Exposed β-strands pose a particular chemical problem for a binder: their backbone groups need precisely aligned hydrogen-bond partners, while their side chains need a complementary surface. The site here, on a DUF4176 domain-containing protein from Collinsella, combined two such segments with nearby acidic residues, and the binder was a nanobody. Structures and binding effects were all computed rather than measured.

Target sequence: MLCMVTTDDWLPIGSVVYVGGFEDPVMIVGYLGSDAGGGKVWDCFARRYPSGWSPDESDVMFDRDAIEGVLALGYQDEQFAALVDRLDALASELKGAAGPAGEGEAAR

Starting nanobody: EVQLVESGGGLVQAGGSLRLSCVASGITLRNSFVAWYRQPPGNERDWVATIYEEIITYADSVKGRFTVSRDNAKNTLYLQMNSLEPEDTATYYCWDRDAKIWGQGTLVTVSS

In silico complex, binder last:
């Protein structure tokens, strides 16, 4: 049975995805973060698969519309569903307060 | 040799439907990361949808109108396009990430 995802969906942490502009897959570990410069608020941040965290590399940051495929979905339950509702509201607030930001781009 | 061959493109009126096929040889689509892309006239190639295992991912612009399916016995990927709009006019390509190959493309023209 096929699972359908669209790029306006929030994906659970632990999801492994391909992002446009990156050759290697990444694993989503968080939402609505900024890089060290404190600039654009990104939908998602992730670690490179399969290596994960590295002290020498920053997180991969991207908006959902940069996702071009899903290798695996993370764990989902009712707590995640509740989080999605809050993420929609929080994203609208944070991106509105931060001003216009780049769309569909990924950052290192 | 590995090949992907698209077919099913043509001229269709807005609101109409088309079904595209991508037949693979030299690889097995069942376990492959395979995607549909499209290139509108005079524009860059845009991602449309991807299938990997049991997960299909769609670009928001085609949500609810396009459906991807795979027939493993025929080693064929399909793109069913419904409620077509003029902005869907493009050459449609299938792409296999692991083999890093593209098909030749099939042209879809949607008239208003």
């Amino acid at each position: 049975m096929l699972c359908m995802v669209t790029t306006d969906d929030w994906l659970p942490i632990g999801s492994v995805v391909y992002v446009g502009g990156f050759e290697d897959p990444v694993m989503i570990v968080g939402y609505l973060g900024s890089d060290a410069g404190g600039g654009k608020v990104w939908d998602c941040f992730a670690r490179r698969y399969p290596s994960g965290w590295s002290p020498d590399e920053s997180d991969v940051m991207f908006d959902r519309d940069a996702i071009e495929g899903v290798l695996a979905l993370g764990y989902q339950d009712e707590q995640f569903a509740a989080l999605v509702d809050r993420l929609d509201a929080l994203a609208s607030e944070l991106k509105g307060a931060a001003g216009p930001a780049g769309e569909g781009e990924a950052a290192r | 040799e590995v090949q992907l061959v698209e077919s099913g493109g043509g001229l269709v009126q807005a609101g109409g439907s088309l079904r595209l096929s991508c037949v693979a040889s030299g690889i097995t689509l069942r376990n492959s990361f395979v995607a549909w892309y499209r290139q509108p006239p005079g524009n860059e190639r845009d991602w449309v949808a991807t299938i990997y295992e049991e997960i299909i991912t769609y670009a928001d612009s085609v949500k609810g109108r396009f459906t991807v399916s795979r027939d493993n016995a025929k080693n064929t990927l399909y793109l069913q396009m419904n409620s077509l709009e003029p902005e869907d006019t493009a050459t449609y390509y299938c792409w296999d990430r692991d083999a890093k190959i593209w098909g030749q493309g099939t042209l879809v023209t949607v008239s208003s």

Residues are numbered sequentially along each chain, not by an antibody scheme. Initially, the nanobody's CDR2 paired its backbone with target Cys3, Val5 and Thr7 and lay against the target strand from Glu68 to Ala72. Framework Tyr37 and Trp47 hydrogen-bonded to target Glu68, and CDR3 Arg97 touched target Tyr18. Each step was compared with the template, meaning the best design so far. Substitutions always refer to the nanobody.

The first step, Tyr58Ala in CDR2, improved the modelled interface. Tyrosine had rested against target Met4 and Thr6. Alanine gave up those contacts but kept the backbone hydrogen bonds to target Val5 and Thr7, while nanobody Ile56 picked up Met4. The backbone was apparently what mattered here, and this variant became the template.

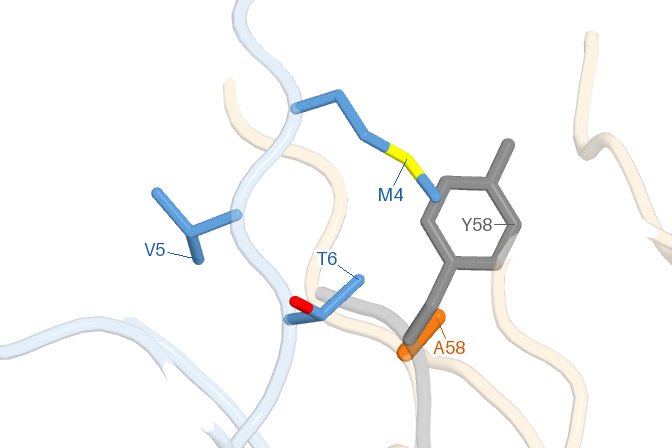
Tyr58Ala beside target Met4, Val5 and Thr6, with the old side chain gray, the new one orange and target residues blue. Each close-up shows one of several predicted models, with close polar atoms joined by dashes; the text counts only contacts that most of the models share.

Phe33Ala + Tyr52His + Ile56Val + Thr57Ser brought a predicted gain. In CDR1, Ala33 only grazed target Tyr18 and Leu71, against which phenylalanine had packed. In CDR2, His52 added a hydrogen bond to the target's Leu71 backbone, Val56 preserved isoleucine's contacts, and Ser57 released target Val5 while still bonding to the Val70 backbone. Smaller side chains may have eased the fit, though no single substitution could be credited. All four were carried forward.

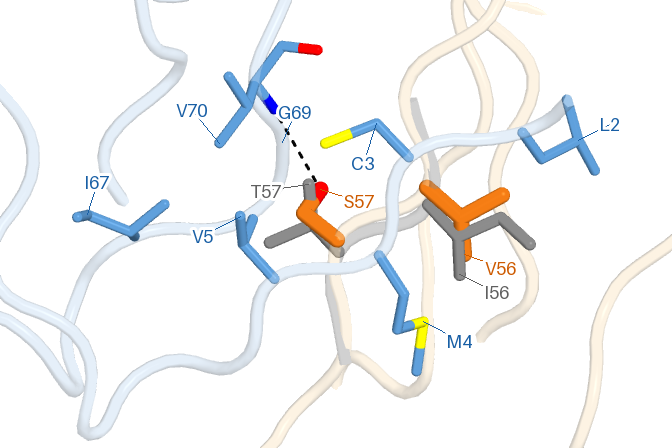
Ile56Val and Thr57Ser with target Leu2 to Val5, Ile67, Gly69 and Val70.

His52Tyr + Glu53Asp + Ile55Val + Ser57Arg was computed to be strongly unfavorable. No reliable binding arrangement emerged, so the new contacts were unknown. Ser57 had sat close against target Gly69 and Val70, where a long, charged arginine might have been hard to accommodate.

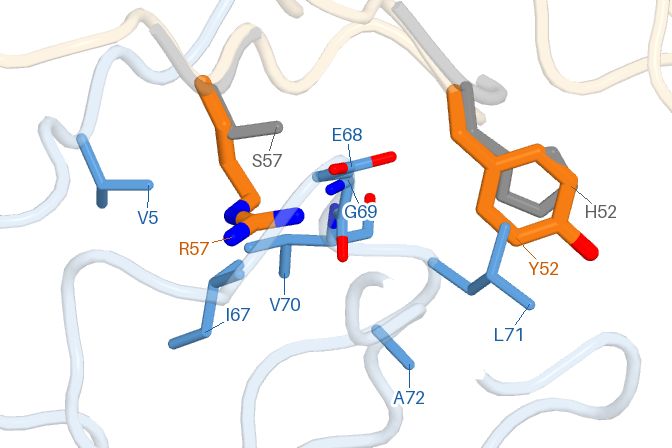
Ser57Arg and His52Tyr laid onto the earlier pose, near target Val5 and Ile67 to Ala72.

Glu54Gln left the modelled interface about as good as before. This CDR2 residue lost its contact with target Leu2 but retained its backbone hydrogen bond to Cys3, suggesting that its charge contributed little. The template was unchanged.

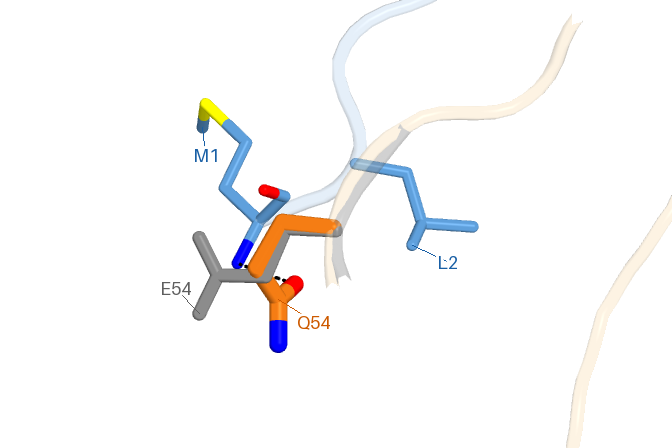
Glu54Gln near target Met1 and Leu2.

With His52Phe + Ser57Trp, the modelled interface deteriorated sharply. Phe52 still touched target Leu71 but could not hydrogen-bond to it. Trp57 reached many target residues, including Val5, Leu11 and Ile67, and traded the Val70 backbone bond for one to Ile67. Meanwhile, the salt bridge from framework Lys63 to target Asp8 disappeared. The indole may have gained its contacts by disturbing the surrounding fit.

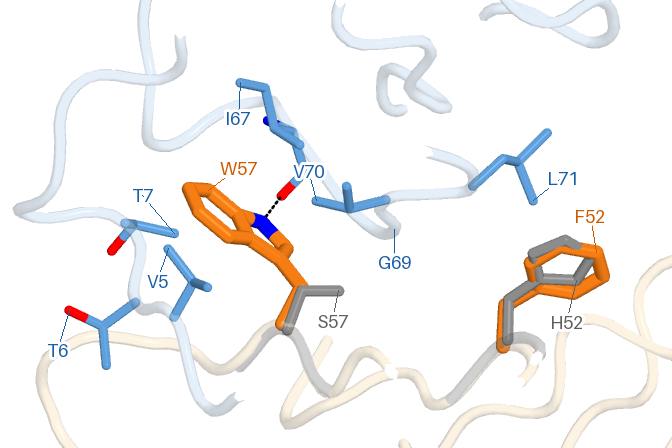
Ser57Trp and His52Phe with target Val5 to Thr7, Ile67 and Gly69 to Leu71.

Ser57Arg + Ala58Tyr + Ala59Leu + Arg97Leu produced a large predicted loss. The nanobody docked differently: Arg57 formed a salt bridge with target Glu68, Leu97 moved from target Tyr18 to Glu68, and residue 58 lost its backbone pairing. The new charge pair evidently did not compensate for abandoning the original alignment.

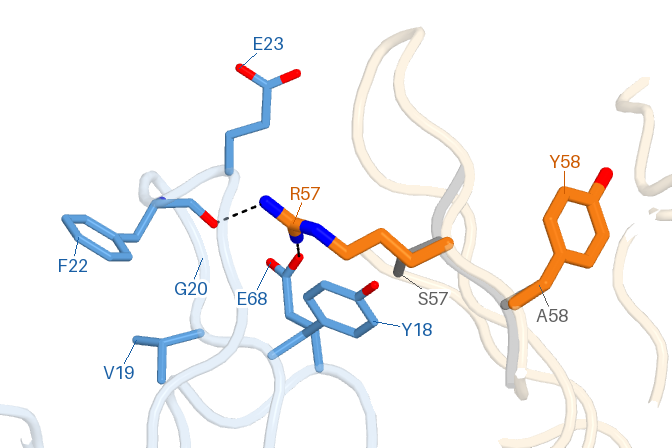
Ser57Arg and Ala58Tyr near target Tyr18, Phe22, Glu23 and Glu68, with the old binder laid onto the new pose.

Thr50Glu + Glu54Asp + Ala58Glu + Arg97Phe was predicted to impair binding severely, and its placement on the target was uncertain. CDR2 Thr50 had hydrogen-bonded to the backbone of target Glu68. Replacing it with a carboxylate, adding another at 58 and removing a positive charge plausibly caused repulsion at this acidic site.

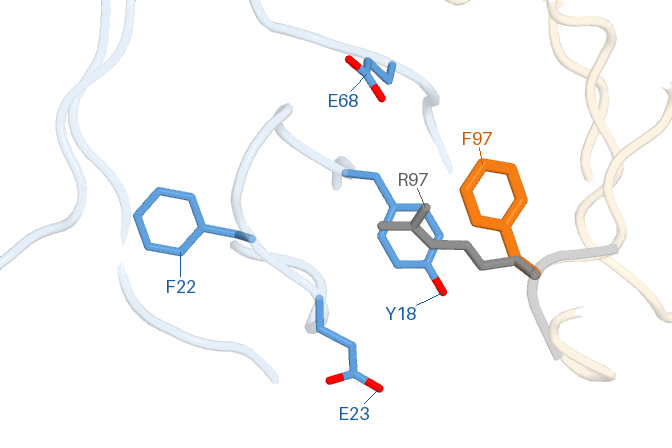
Arg97Phe laid onto the earlier pose, near target Tyr18, Phe22, Glu23 and Glu68.

His52Ile + Ala59His was computed to be favorable. Ile52 gave up histidine's hydrogen bond but spread across target Tyr18, Gly69, Val70 and Leu71, a largely nonpolar patch suited to a hydrocarbon side chain. His59, also in CDR2, only brushed target Thr7 and Asp65, and nanobody Ser57 lost its bond to the Val70 backbone. The individual contributions were unresolved, and the pair entered the template.

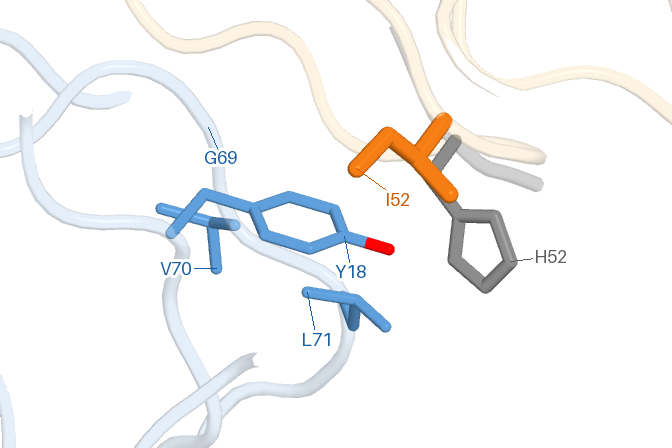
His52Ile against target Tyr18, Gly69, Val70 and Leu71.

Thr50Ile + Ile52Val + Ile55Val + Ser57Ile was expected to hurt considerably. Ile50 lacked the hydroxyl to bond with target Glu68, and nanobody Tyr37 and Trp47 lost their bonds to that residue too. Val52 covered less surface, and Val55 exchanged target Ala72 for Leu73. Ile57 gained contacts with target Val5 to Thr7, which apparently could not replace the polar network.

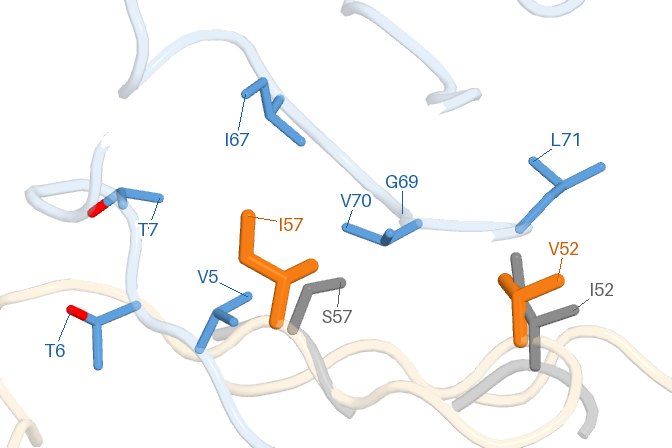
Ser57Ile and Ile52Val with target Val5 to Thr7, Ile67 and Gly69 to Leu71.

Ile51Leu made no appreciable predicted difference and was not retained. Both isomers rested on target Leu2, so the branching of this CDR2 side chain seemed unimportant.

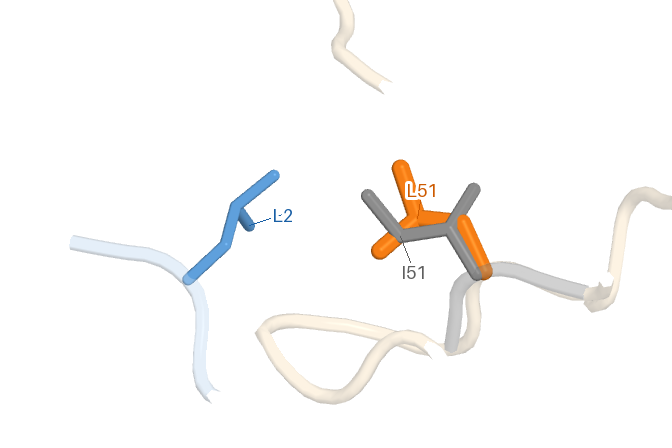
Ile51Leu beside target Leu2.

Glu54Gly was likewise computed to be neutral and was not adopted. Like glutamine, glycine lost target Leu2 but kept the backbone bond to Cys3, reinforcing the inference that this side chain was dispensable.

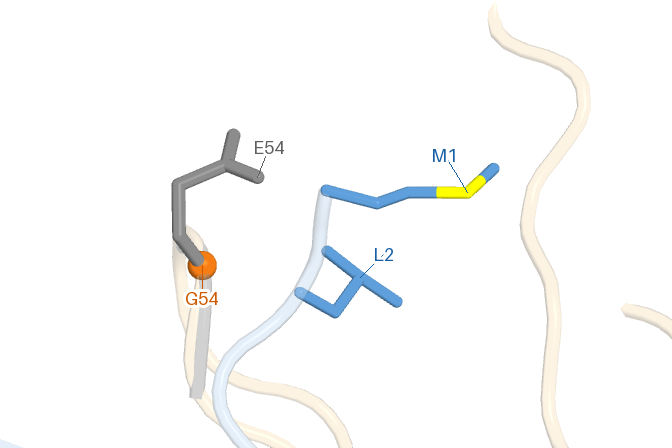
Glu54Gly near target Met1 and Leu2.

A steep predicted loss followed Val56Ala + Ser57Val. Ala56 maintained valine's contacts, while Val57 extended beyond target Val70 to Val5, Leu11 and Leu73. Nanobody Tyr37, Trp47 and Thr50 all lost their hydrogen bonds to target Glu68. Even modest extra bulk at 57 may have displaced this network, although the accompanying substitution could have contributed.

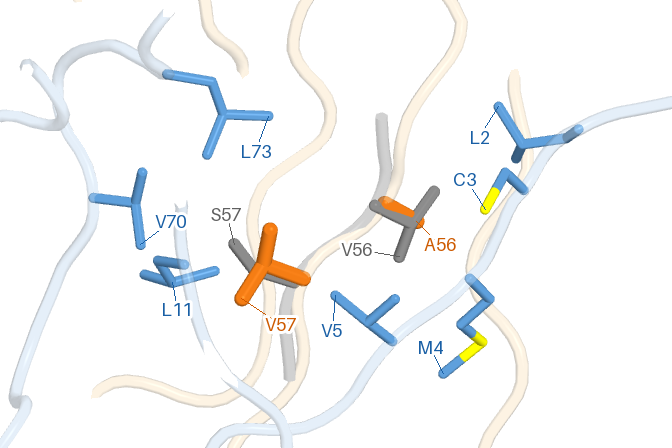
Val56Ala and Ser57Val near target Leu2 to Val5, Leu11, Val70 and Leu73, with the old binder laid onto the new pose.

Arg97Lys was expected neither to help nor to hurt, and the template kept arginine. Lysine preserved both the positive charge and the contact with target Tyr18, suggesting no special need for a guanidinium group.

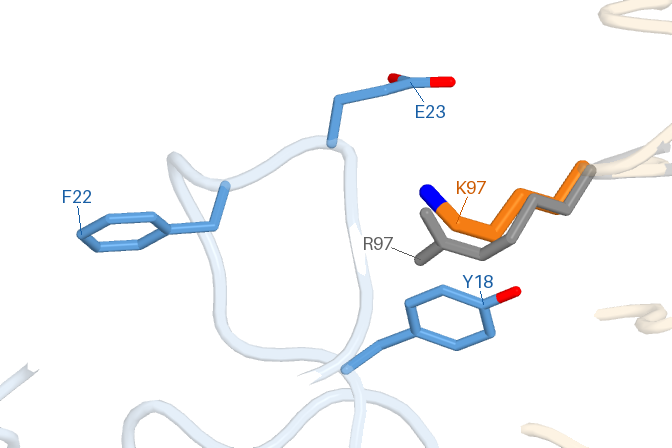
Arg97Lys near target Tyr18, Phe22 and Glu23.

Ile51Ser + Arg97Met was predicted to impair binding. Ser51 no longer held target Leu2, and nanobody Glu54 also left Leu2, bonding instead to the Met1 backbone. Met97 still touched target Tyr18 but carried no charge. Either the lost hydrophobic contact or the lost charge could have been responsible.

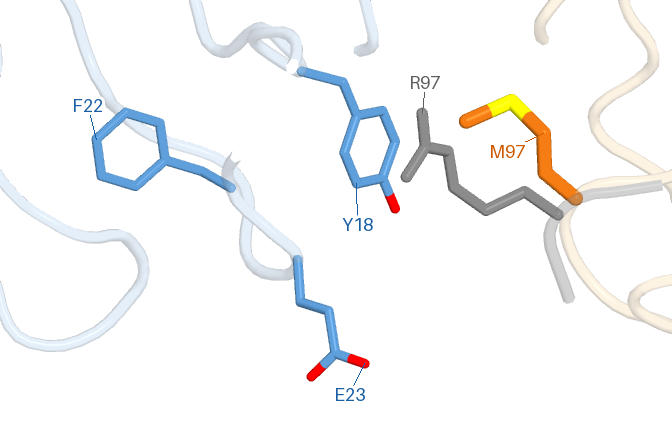
Arg97Met near target Tyr18, Phe22 and Glu23.

Ile52Phe had little effect on the modelled interface and was set aside. The ring touched only target Leu71, while nanobody Ser57 regained its bond to the Val70 backbone, perhaps offsetting the reduced packing. This tolerance pointed to Trp57 as the likelier cause of the earlier loss with His52Phe + Ser57Trp, although the template had since changed.

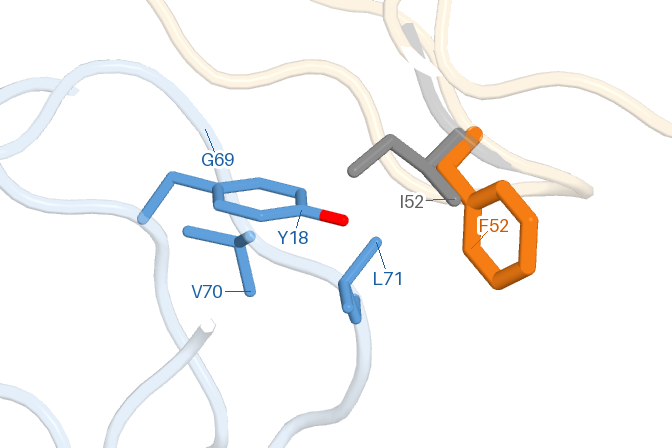
Ile52Phe with target Tyr18, Gly69, Val70 and Leu71.

Ser57Thr + Arg97Pro made the modelled interface deteriorate markedly. Thr57 touched target Val70 as serine had, but Pro97 contacted Leu71 instead of Tyr18. The nanobody shifted, and its three hydrogen bonds to target Glu68 broke. Threonine had coexisted with those bonds in the starting design, so proline's backbone constraint was a plausible, though unproven, cause.

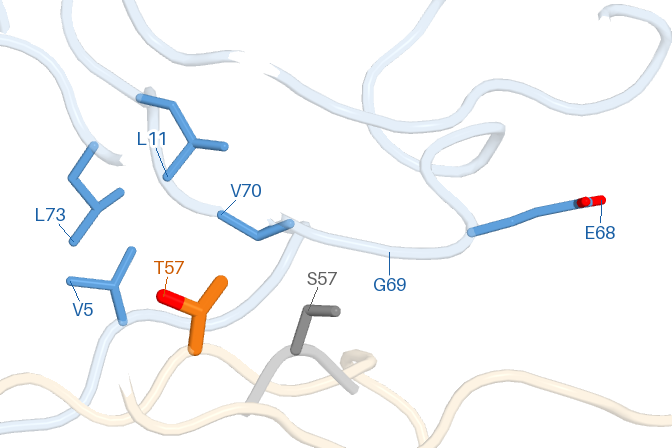
Ser57Thr near target Val5, Leu11, Glu68 to Val70 and Leu73.

The best design overall was the template established by His52Ile + Ala59His. It differed from the start by Phe33Ala + Tyr52Ile + Ile56Val + Thr57Ser + Tyr58Ala + Ala59His, and its confidently modelled interface represented a large predicted gain.

Final nanobody: EVQLVESGGGLVQAGGSLRLSCVASGITLRNSAVAWYRQPPGNERDWVATIIEEIVSAHDSVKGRFTVSRDNAKNTLYLQMNSLEPEDTATYYCWDRDAKIWGQGTLVTVSS

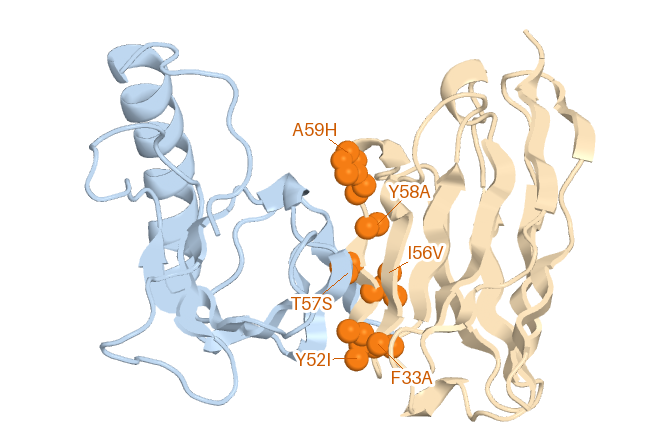
The whole final complex, with the target pale blue, the nanobody pale orange and side chains that differ from the start as orange spheres.

The predictions favored a nanobody whose residues 54, 56 and 58 paired their backbones with target Cys3, Val5 and Thr7, and whose Tyr37, Trp47 and Thr50 hydrogen-bonded to target Glu68. Around this core, they favored small side chains at 57 and 58, with serine and alanine in the best design, while 54 was permissive. Hydrophobic residues suited the nonpolar patches: isoleucine or leucine at 51 for target Leu2, isoleucine or phenylalanine at 52 for Leu71, and isoleucine at 55 for Val70 and Ala72. Arginine or lysine served at 97, and nanobody Lys63 and Lys100 formed salt bridges with target Asp8 and Glu23. The predictions argued against bulk at 57, added acidity, and replacing Thr50 or the basic residue at 97, although each was tried only in combination. Extra contacts were never a predicted gain when they came at the cost of the Glu68 hydrogen bonds.